Client: My target is 4-carboxymuconolactone decarboxylase, and the binder is a 68-residue minibinder.

Target sequence: MGPQTGLICGRSVSKTEELTINHSSTLDQVRVHVGVALNVGVALNVGVTPIEIKEAIYQCVPHLGFSKTLNAMYQANEVFKERNIPLPVESQKQVNEDTRFDEGLKVQKVIFGDVIEQMQKNTPENQKHIQRFLSAFCFGDIYTRSGLDLKSRELLTLCILSTLGGCENQLKSHVRGNLSVGDDEETMIEAITQSLPYMCFPRTLNALNCVDEIVPESNK

Starting binder: MDTSAFERLVAQDEDPKVREGIQRILDRLVSRARAAGASTREDYYALIDAFQIKLIEYFDQSPGDPPD

Co-folded model of the target and the binder:
């Protein structure tokens, strides 16, 4: 890359984040087992650890569902076996049934601010269980895991939502979330750009529009 | 207790090994809930939580293989 390419992005997307983003985008674009196996092999070759790969797949669960991500983990485990990596890859679980809600809520507050508690209180009574699942499952069971840090998980979530399409409100919320955890506009643009081969131009331009709406031009 | 939403979730998966593993987890949890007399809305939400927890555990241990 030329020097000007490096200057366009304010923070380099790390090699781990780059390969994690590409892996997650492939999960959405390609259901074929070949795509997962190729991305896992490339990641291992450049030094991404089995733990990091497993955690990138876990980050996809709340957005793509268990079915697709279990298939992806099965394929990743086959590559690990071929590489003589012991299975199971060590669990990065940090919560249990008693702590998952409170720990998830703490993570939500780091990402979205204290307003999250008021939003949960204002949720209609017949929908409060969804807010509890969001805190306990998405942010408790998944975001609290070790192996990938919070910045990486939030950046990955941005890319997953960009690739899904049709979830602009959630995407804008995670643009704000990325700012909160210290990712700037240039980092988010680079991450979305890394996803381009997997989500094509319409979704890429839509995701960039969501970034532009949240990040004021005067602060760019 | 109406488990039809869980059955639709299981049916979404096209991979037979994954579908079988998820179904076995669901069957075990539903059986335990019924044996415990689960009947309330709160009991149903607890089943959803337990299912999510068990799926993550399955994912950690042996994804794609049926649970024992």
């Amino acid at each position: 890359m030329g020097p000007q390419t490096g200057l366009i992005c304010g923070r380099s997307v790390s090699k781990t984040e780059e390969l994690t983003i590409n892996h997650s985008s492939t999960l959405d674009q390609v259901r074929v087992h070949v795509g997962v196996a190729l991305n896992v092999g490339v990641a291992l070759n450049v030094g991404v650890t089995p733990i990091e790969i497993k955690e990138a797949i876990y980050q996809c669960v709340p957005h793509l569902g268990f079915s697709k991500t279990l298939n992806a983990m099965y394929q990743a485990n086959e590559v690990f076996k071929e590489r003589n990596i012991p299975l199971p890859v060590e669990s990065q679980k940090q919560v249990n049934e008693d702590t998952r809600f409170d720990e998830g809520l703490k993570v939500q507050k780091v990402i979205f601010g204290d307003v999250i508690e008021q939003m949960q209180k204002n949720t209609p009574e017949n929908q409060k269980h969804i807010q509890r699942f969001l805190s306990a499952f998405c942010f408790g069971d998944i975001y609290t895991r070790s192996g990938l840090d919070l910045k990486s998980r939030e950046l990955l979530t941005l890319c997953i939502l960009s690739t899904l399409g049709g979830c602009e409100n959630q995407l804008k919320s995670h643009v704000r979330g990325n700012l909160s955890v210290g990712d700037d506009e240039e980092t988010m643009i680079e991450a979305i750009t890394q996803s381009l081969p997997y989500m094509c131009f319409p979704r890429t331009l839509n995701a960039l529009n969501c970034v532009d709406e949240i990040v004021p031009e005067s602060n760019k | 207790m109406d488990t039809s939403a869980f059955e639709r979730l299981v049916a979404q998966d096209e991979d037979p090994k994954v579908r079988e593993g998820i179904q076995r987890i669901l069957d075990r949890l539903v059986s335990r809930a019924r044996a415990a007399g689960a009947s309330t809305r709160e009991d149903y939400y607890a089943l959803i939580d337990a299912f999510q927890i068990k799926l993550i555990e399955y994912f950690d241990q042996s994804p794609g293989d049926p649970p024992d």

What is the site like?

Consultant: It is mostly helical. Target Y58, V61, F66, L70 and M73 form a hydrophobic patch, F133 and F137 add aromatic surface, and K54, R100 and R145 offer positive charges. The binder's third helix makes most of the contacts. Every structure and outcome here comes from computation, with nothing measured at the bench.

Client: How does the first trial, Y58F, fare?

Consultant: Predicted binding is about the same, so the parent sequence, our best so far, stays. Either ring at binder position 58 rests against target L70, suggesting that the hydroxyl contributes little.

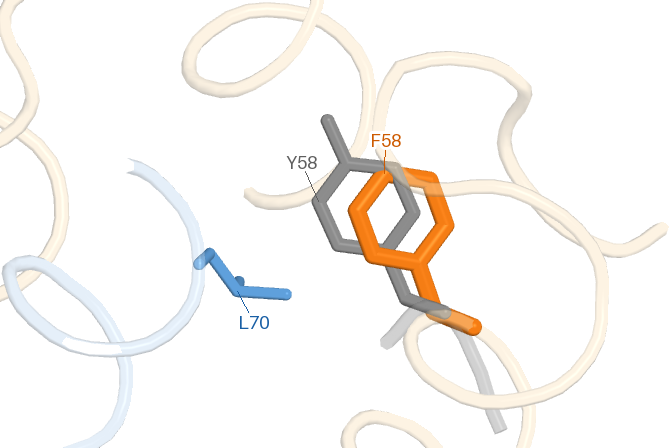
Binder Y58F beside target L70, with the old side chain gray, the new one orange and target residues blue. Dashes in these pictures mark polar contacts in a single prediction; the discussion ignores those that don't recur across predictions.

Client: What about L55V?

Consultant: It ranks level with the parent sequence and is not kept. The smaller valine still reaches target F66 from the third helix.

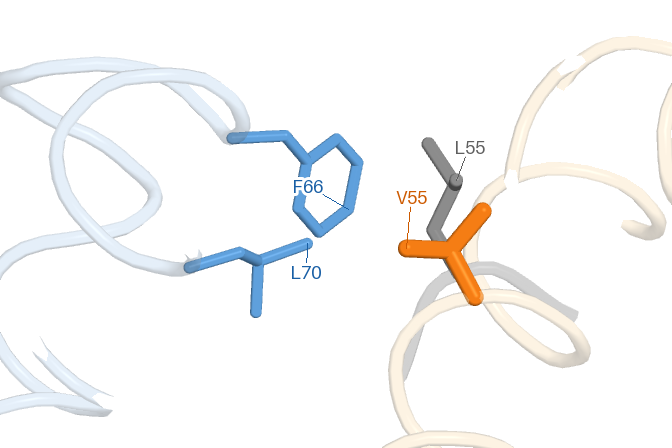
Binder L55V with target F66 and L70.

Client: And L55D, at the same position?

Consultant: That is predicted to destabilize the complex, so leucine stays. No reliable binding arrangement emerges, leaving the new contacts unknown. Since valine is tolerated, the likely problem is putting a charge against the ring of target F66.

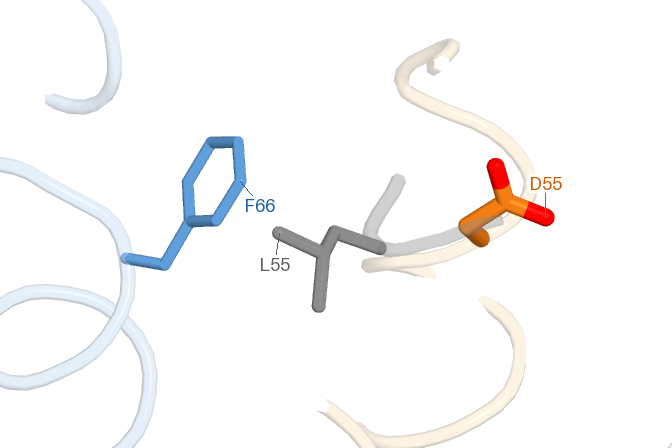
Binder L55D with target F66.

Client: What does Y58L do?

Consultant: Predicted affinity hardly moves, and the mutation is set aside. Leucine has no consistent contact with target L70, and binder F59 loses a backbone hydrogen bond to target Y58, while binder Y45 gains packing against target F133. A ring at binder position 58 seems dispensable.

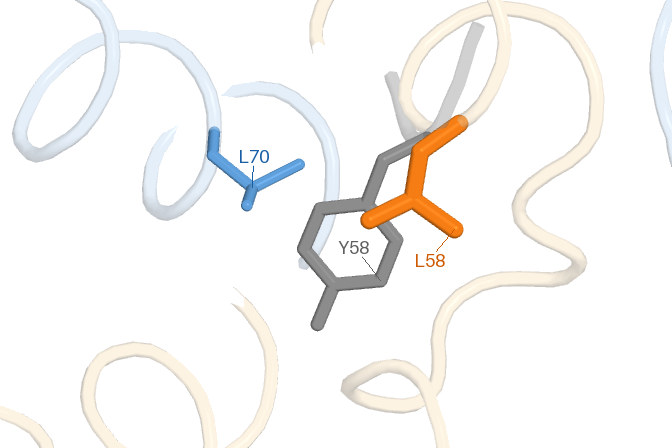
Binder Y58L with target L70.

Client: How about L55V together with D60R?

Consultant: The pair is predicted to bind worse and is dropped. Its placement is too uncertain to read contacts from. In the parent sequence, D60 forms salt bridges with target K54 and R145 and hydrogen bonds with target Y58 and S91. L55V alone is neutral, so I suspect the arginine, which would face two like charges.

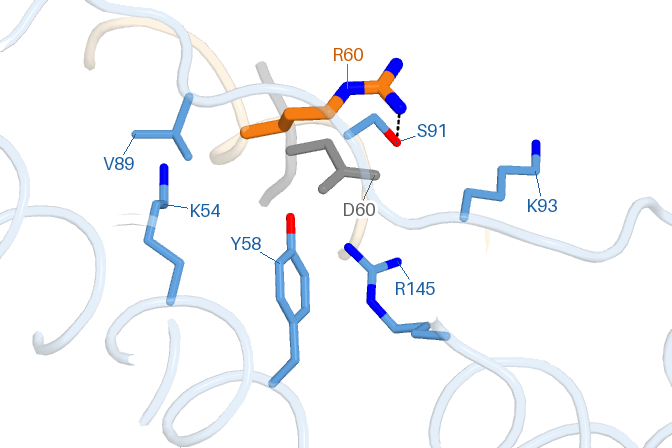
Binder D60R with target K54, Y58, S91 and R145.

Client: What happens with F59W?

Consultant: The ranking is essentially unchanged, as is the parent sequence. Binder F59 nestles among target I57, Y58, V61, T69, L70 and M73. Tryptophan retains only Y58, L70 and M73, so its extra bulk appears to buy nothing.

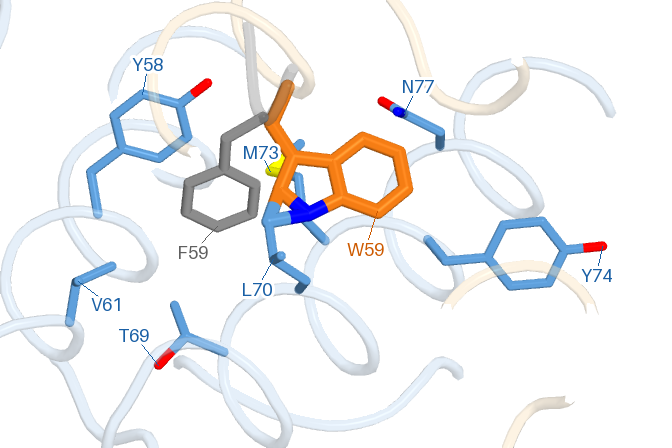
Binder F59W with target Y58, V61, T69, L70 and M73.

Client: And F59M?

Consultant: Predicted binding is stronger, and M59 enters the parent sequence. Methionine gives up target I57 and the backbone hydrogen bond to target Y58, but holds the other packing partners and adds target F66. A flexible hydrophobic chain may fit this hollow better than either rigid aromatic.

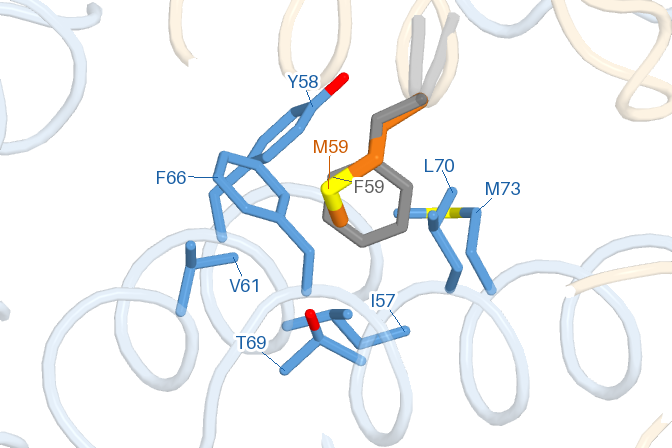
Binder F59M with target I57, Y58, V61, F66, T69, L70 and M73.

Client: How does D13V compare with that?

Consultant: It is predicted to stabilize the complex and is carried forward. In the loop after the first helix, aspartate hydrogen-bonds to target S67, whereas valine packs against it. Backbone hydrogen bonds also appear from binder L9 to target S67 and binder E14 to target N71. Removing the charge may let this stretch settle closer.

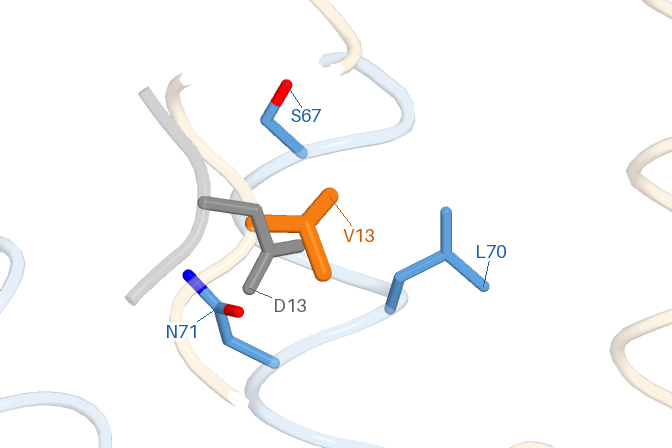
Binder D13V near target S67, L70 and N71, with the old binder superimposed on the new pose.

Client: What comes of Q52Y?

Consultant: Predicted affinity is similar, so Q52 remains. Both side chains lie against target F66 and F137, and the ring finds no new partner. A salt bridge appears between binder E57 and target K93, without evident benefit.

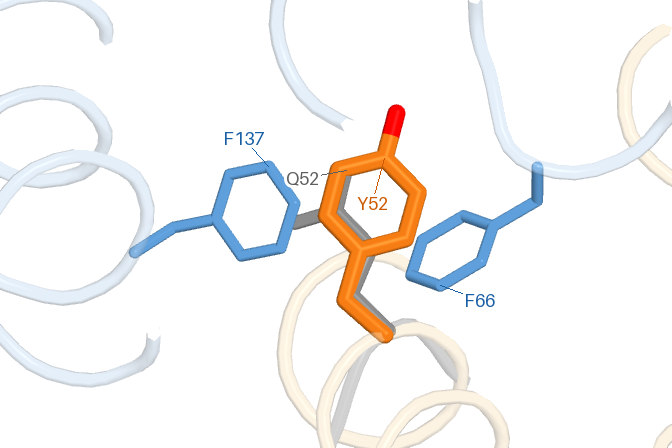
Binder Q52Y with target F66 and F137.

Client: And S62L, just past the third helix?

Consultant: It ranks better and joins the parent sequence. Serine only grazes target N77, L87 and P88, while L62 makes a backbone hydrogen bond to N77. Binder P63 now meets target L87, and binder Q12 gains a backbone hydrogen bond to target N71, although binder V18 and M59 shed some contacts. The benefit may come from repositioning the loop more than from leucine's own packing.

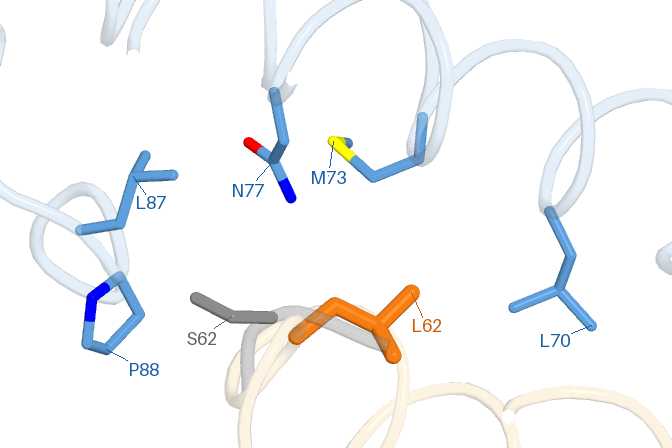
Binder S62L with target N77, L87 and P88.

Client: What is the effect of D15N?

Consultant: Predicted binding holds steady, and D15 stays. Both loop residues hydrogen-bond to target Y74 and lean on it, so that contact apparently needs no charge.

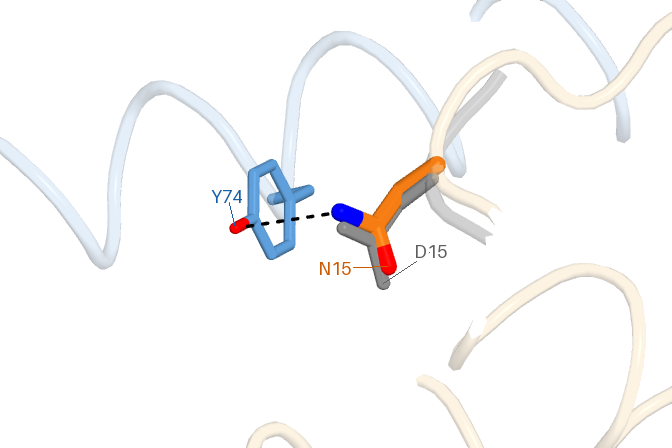
Binder D15N with target Y74.

Client: How do Y45S and I53D fare together?

Consultant: Predicted affinity is lower, and neither is kept. Binder position 45 trades target H129 for F133. Binder I53 packs against target E97 and R100, whereas aspartate loses that packing and puts a negative charge near E97. Repulsion and lost bulk are both plausible causes, but this trial cannot separate the mutations.

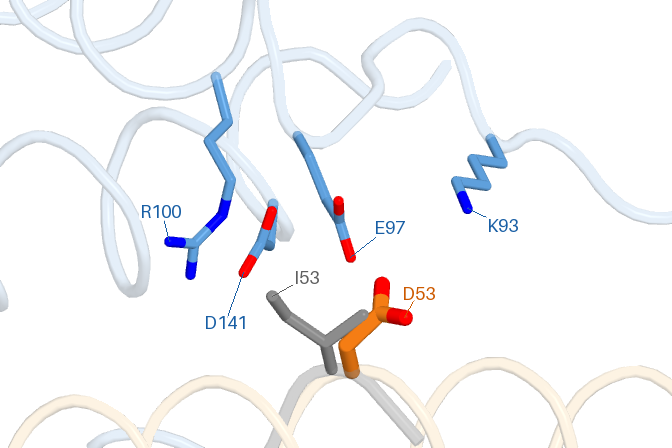
Binder I53D with target K93, E97, R100 and D141.

Client: What about Q61P?

Consultant: It is predicted to bind far worse and is discarded. Either residue merely brushes target P88, and binder P63 loses target L87 while other contacts appear, so contacts hardly explain the size of the drop. Proline lacks a backbone NH and may distort the end of the third helix, next to binder D60.

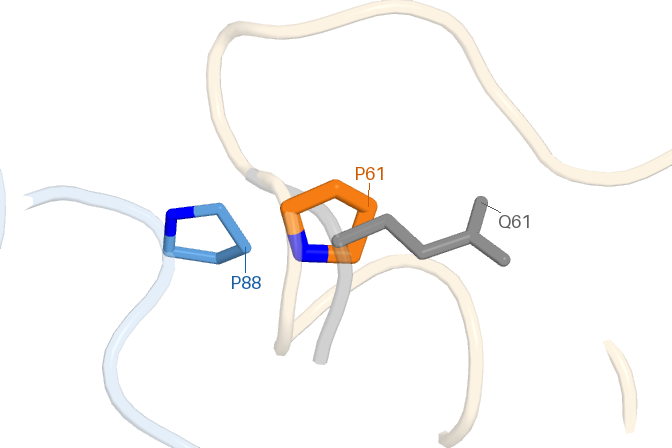
Binder Q61P with target P88.

Client: And L55Y with D60E?

Consultant: The pair ranks about even with the parent sequence, which stands. Tyrosine keeps target F66, adds target V61 and L70, and hydrogen-bonds to target T69. Glutamate retains the salt bridge to target R145 but loses the one to K54. Gains and losses may cancel, though neither mutation is tried alone.

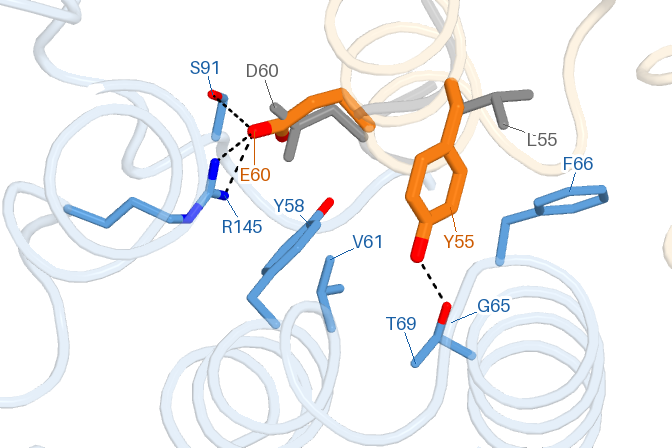
Binder L55Y and D60E with target Y58, V61, F66, T69, S91 and R145.

Client: What do Q12G and E14H do?

Consultant: Together they are predicted to bind better, and both are kept. The two positions preserve their backbone hydrogen bonds to target N71, and histidine, like glutamate, hydrogen-bonds to target H33 and packs against H33 and N71. The new contacts lie elsewhere: binder V13 reaches target L70, and binder I56 reaches target I142. Glycine may ease the turn out of the first helix, but neither mutation can be credited separately.

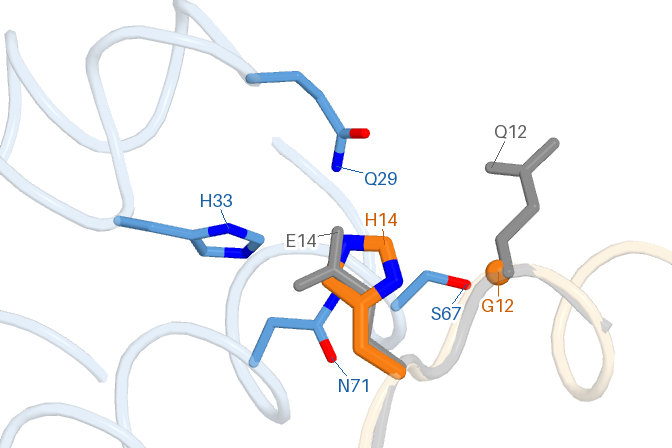
Binder Q12G and E14H with target Q29, H33, S67 and N71.

Client: Which design is best overall?

Consultant: The one combining Q12G, D13V, E14H, F59M and S62L. It ranks far better than the start, and its interface is predicted with confidence.

Final binder: MDTSAFERLVAGVHDPKVREGIQRILDRLVSRARAAGASTREDYYALIDAFQIKLIEYMDQLPGDPPD

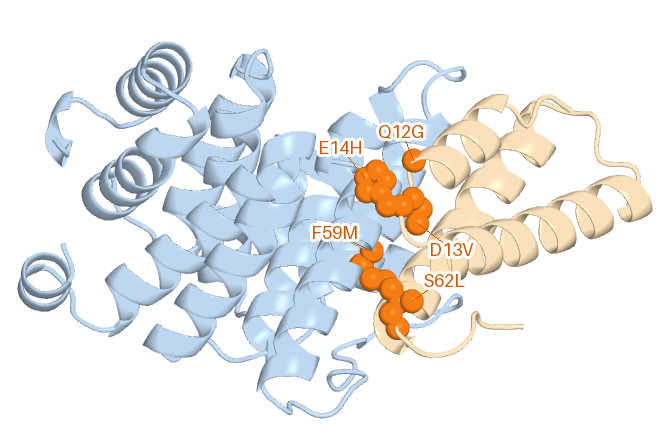
The whole final complex, with the target pale blue, the binder pale orange and side chains that differ from the start as orange spheres.

Client: So what does this target want from a binder?

Consultant: The predictions favor a third helix with a hydrophobic face. Binder L55, I56 and M59 cover the patch around target F66, with methionine preferred over either aromatic tried at 59, while binder Y45, I48 and I53 extend the packing. Acidic residues complete it, binder D49 pairing with target R100 and binder D60 with target K54 and R145.

Around the binder's loops, they favor valine at 13, glycine at 12 together with histidine at 14, and leucine at 62, with backbone hydrogen bonds to target S67, N71 and N77. Binder positions 15, 52 and 58 tolerate the substitutions tried. The predictions argue against aspartate at 55, proline at 61, serine at 45 combined with aspartate at 53, and probably a positive charge at 60.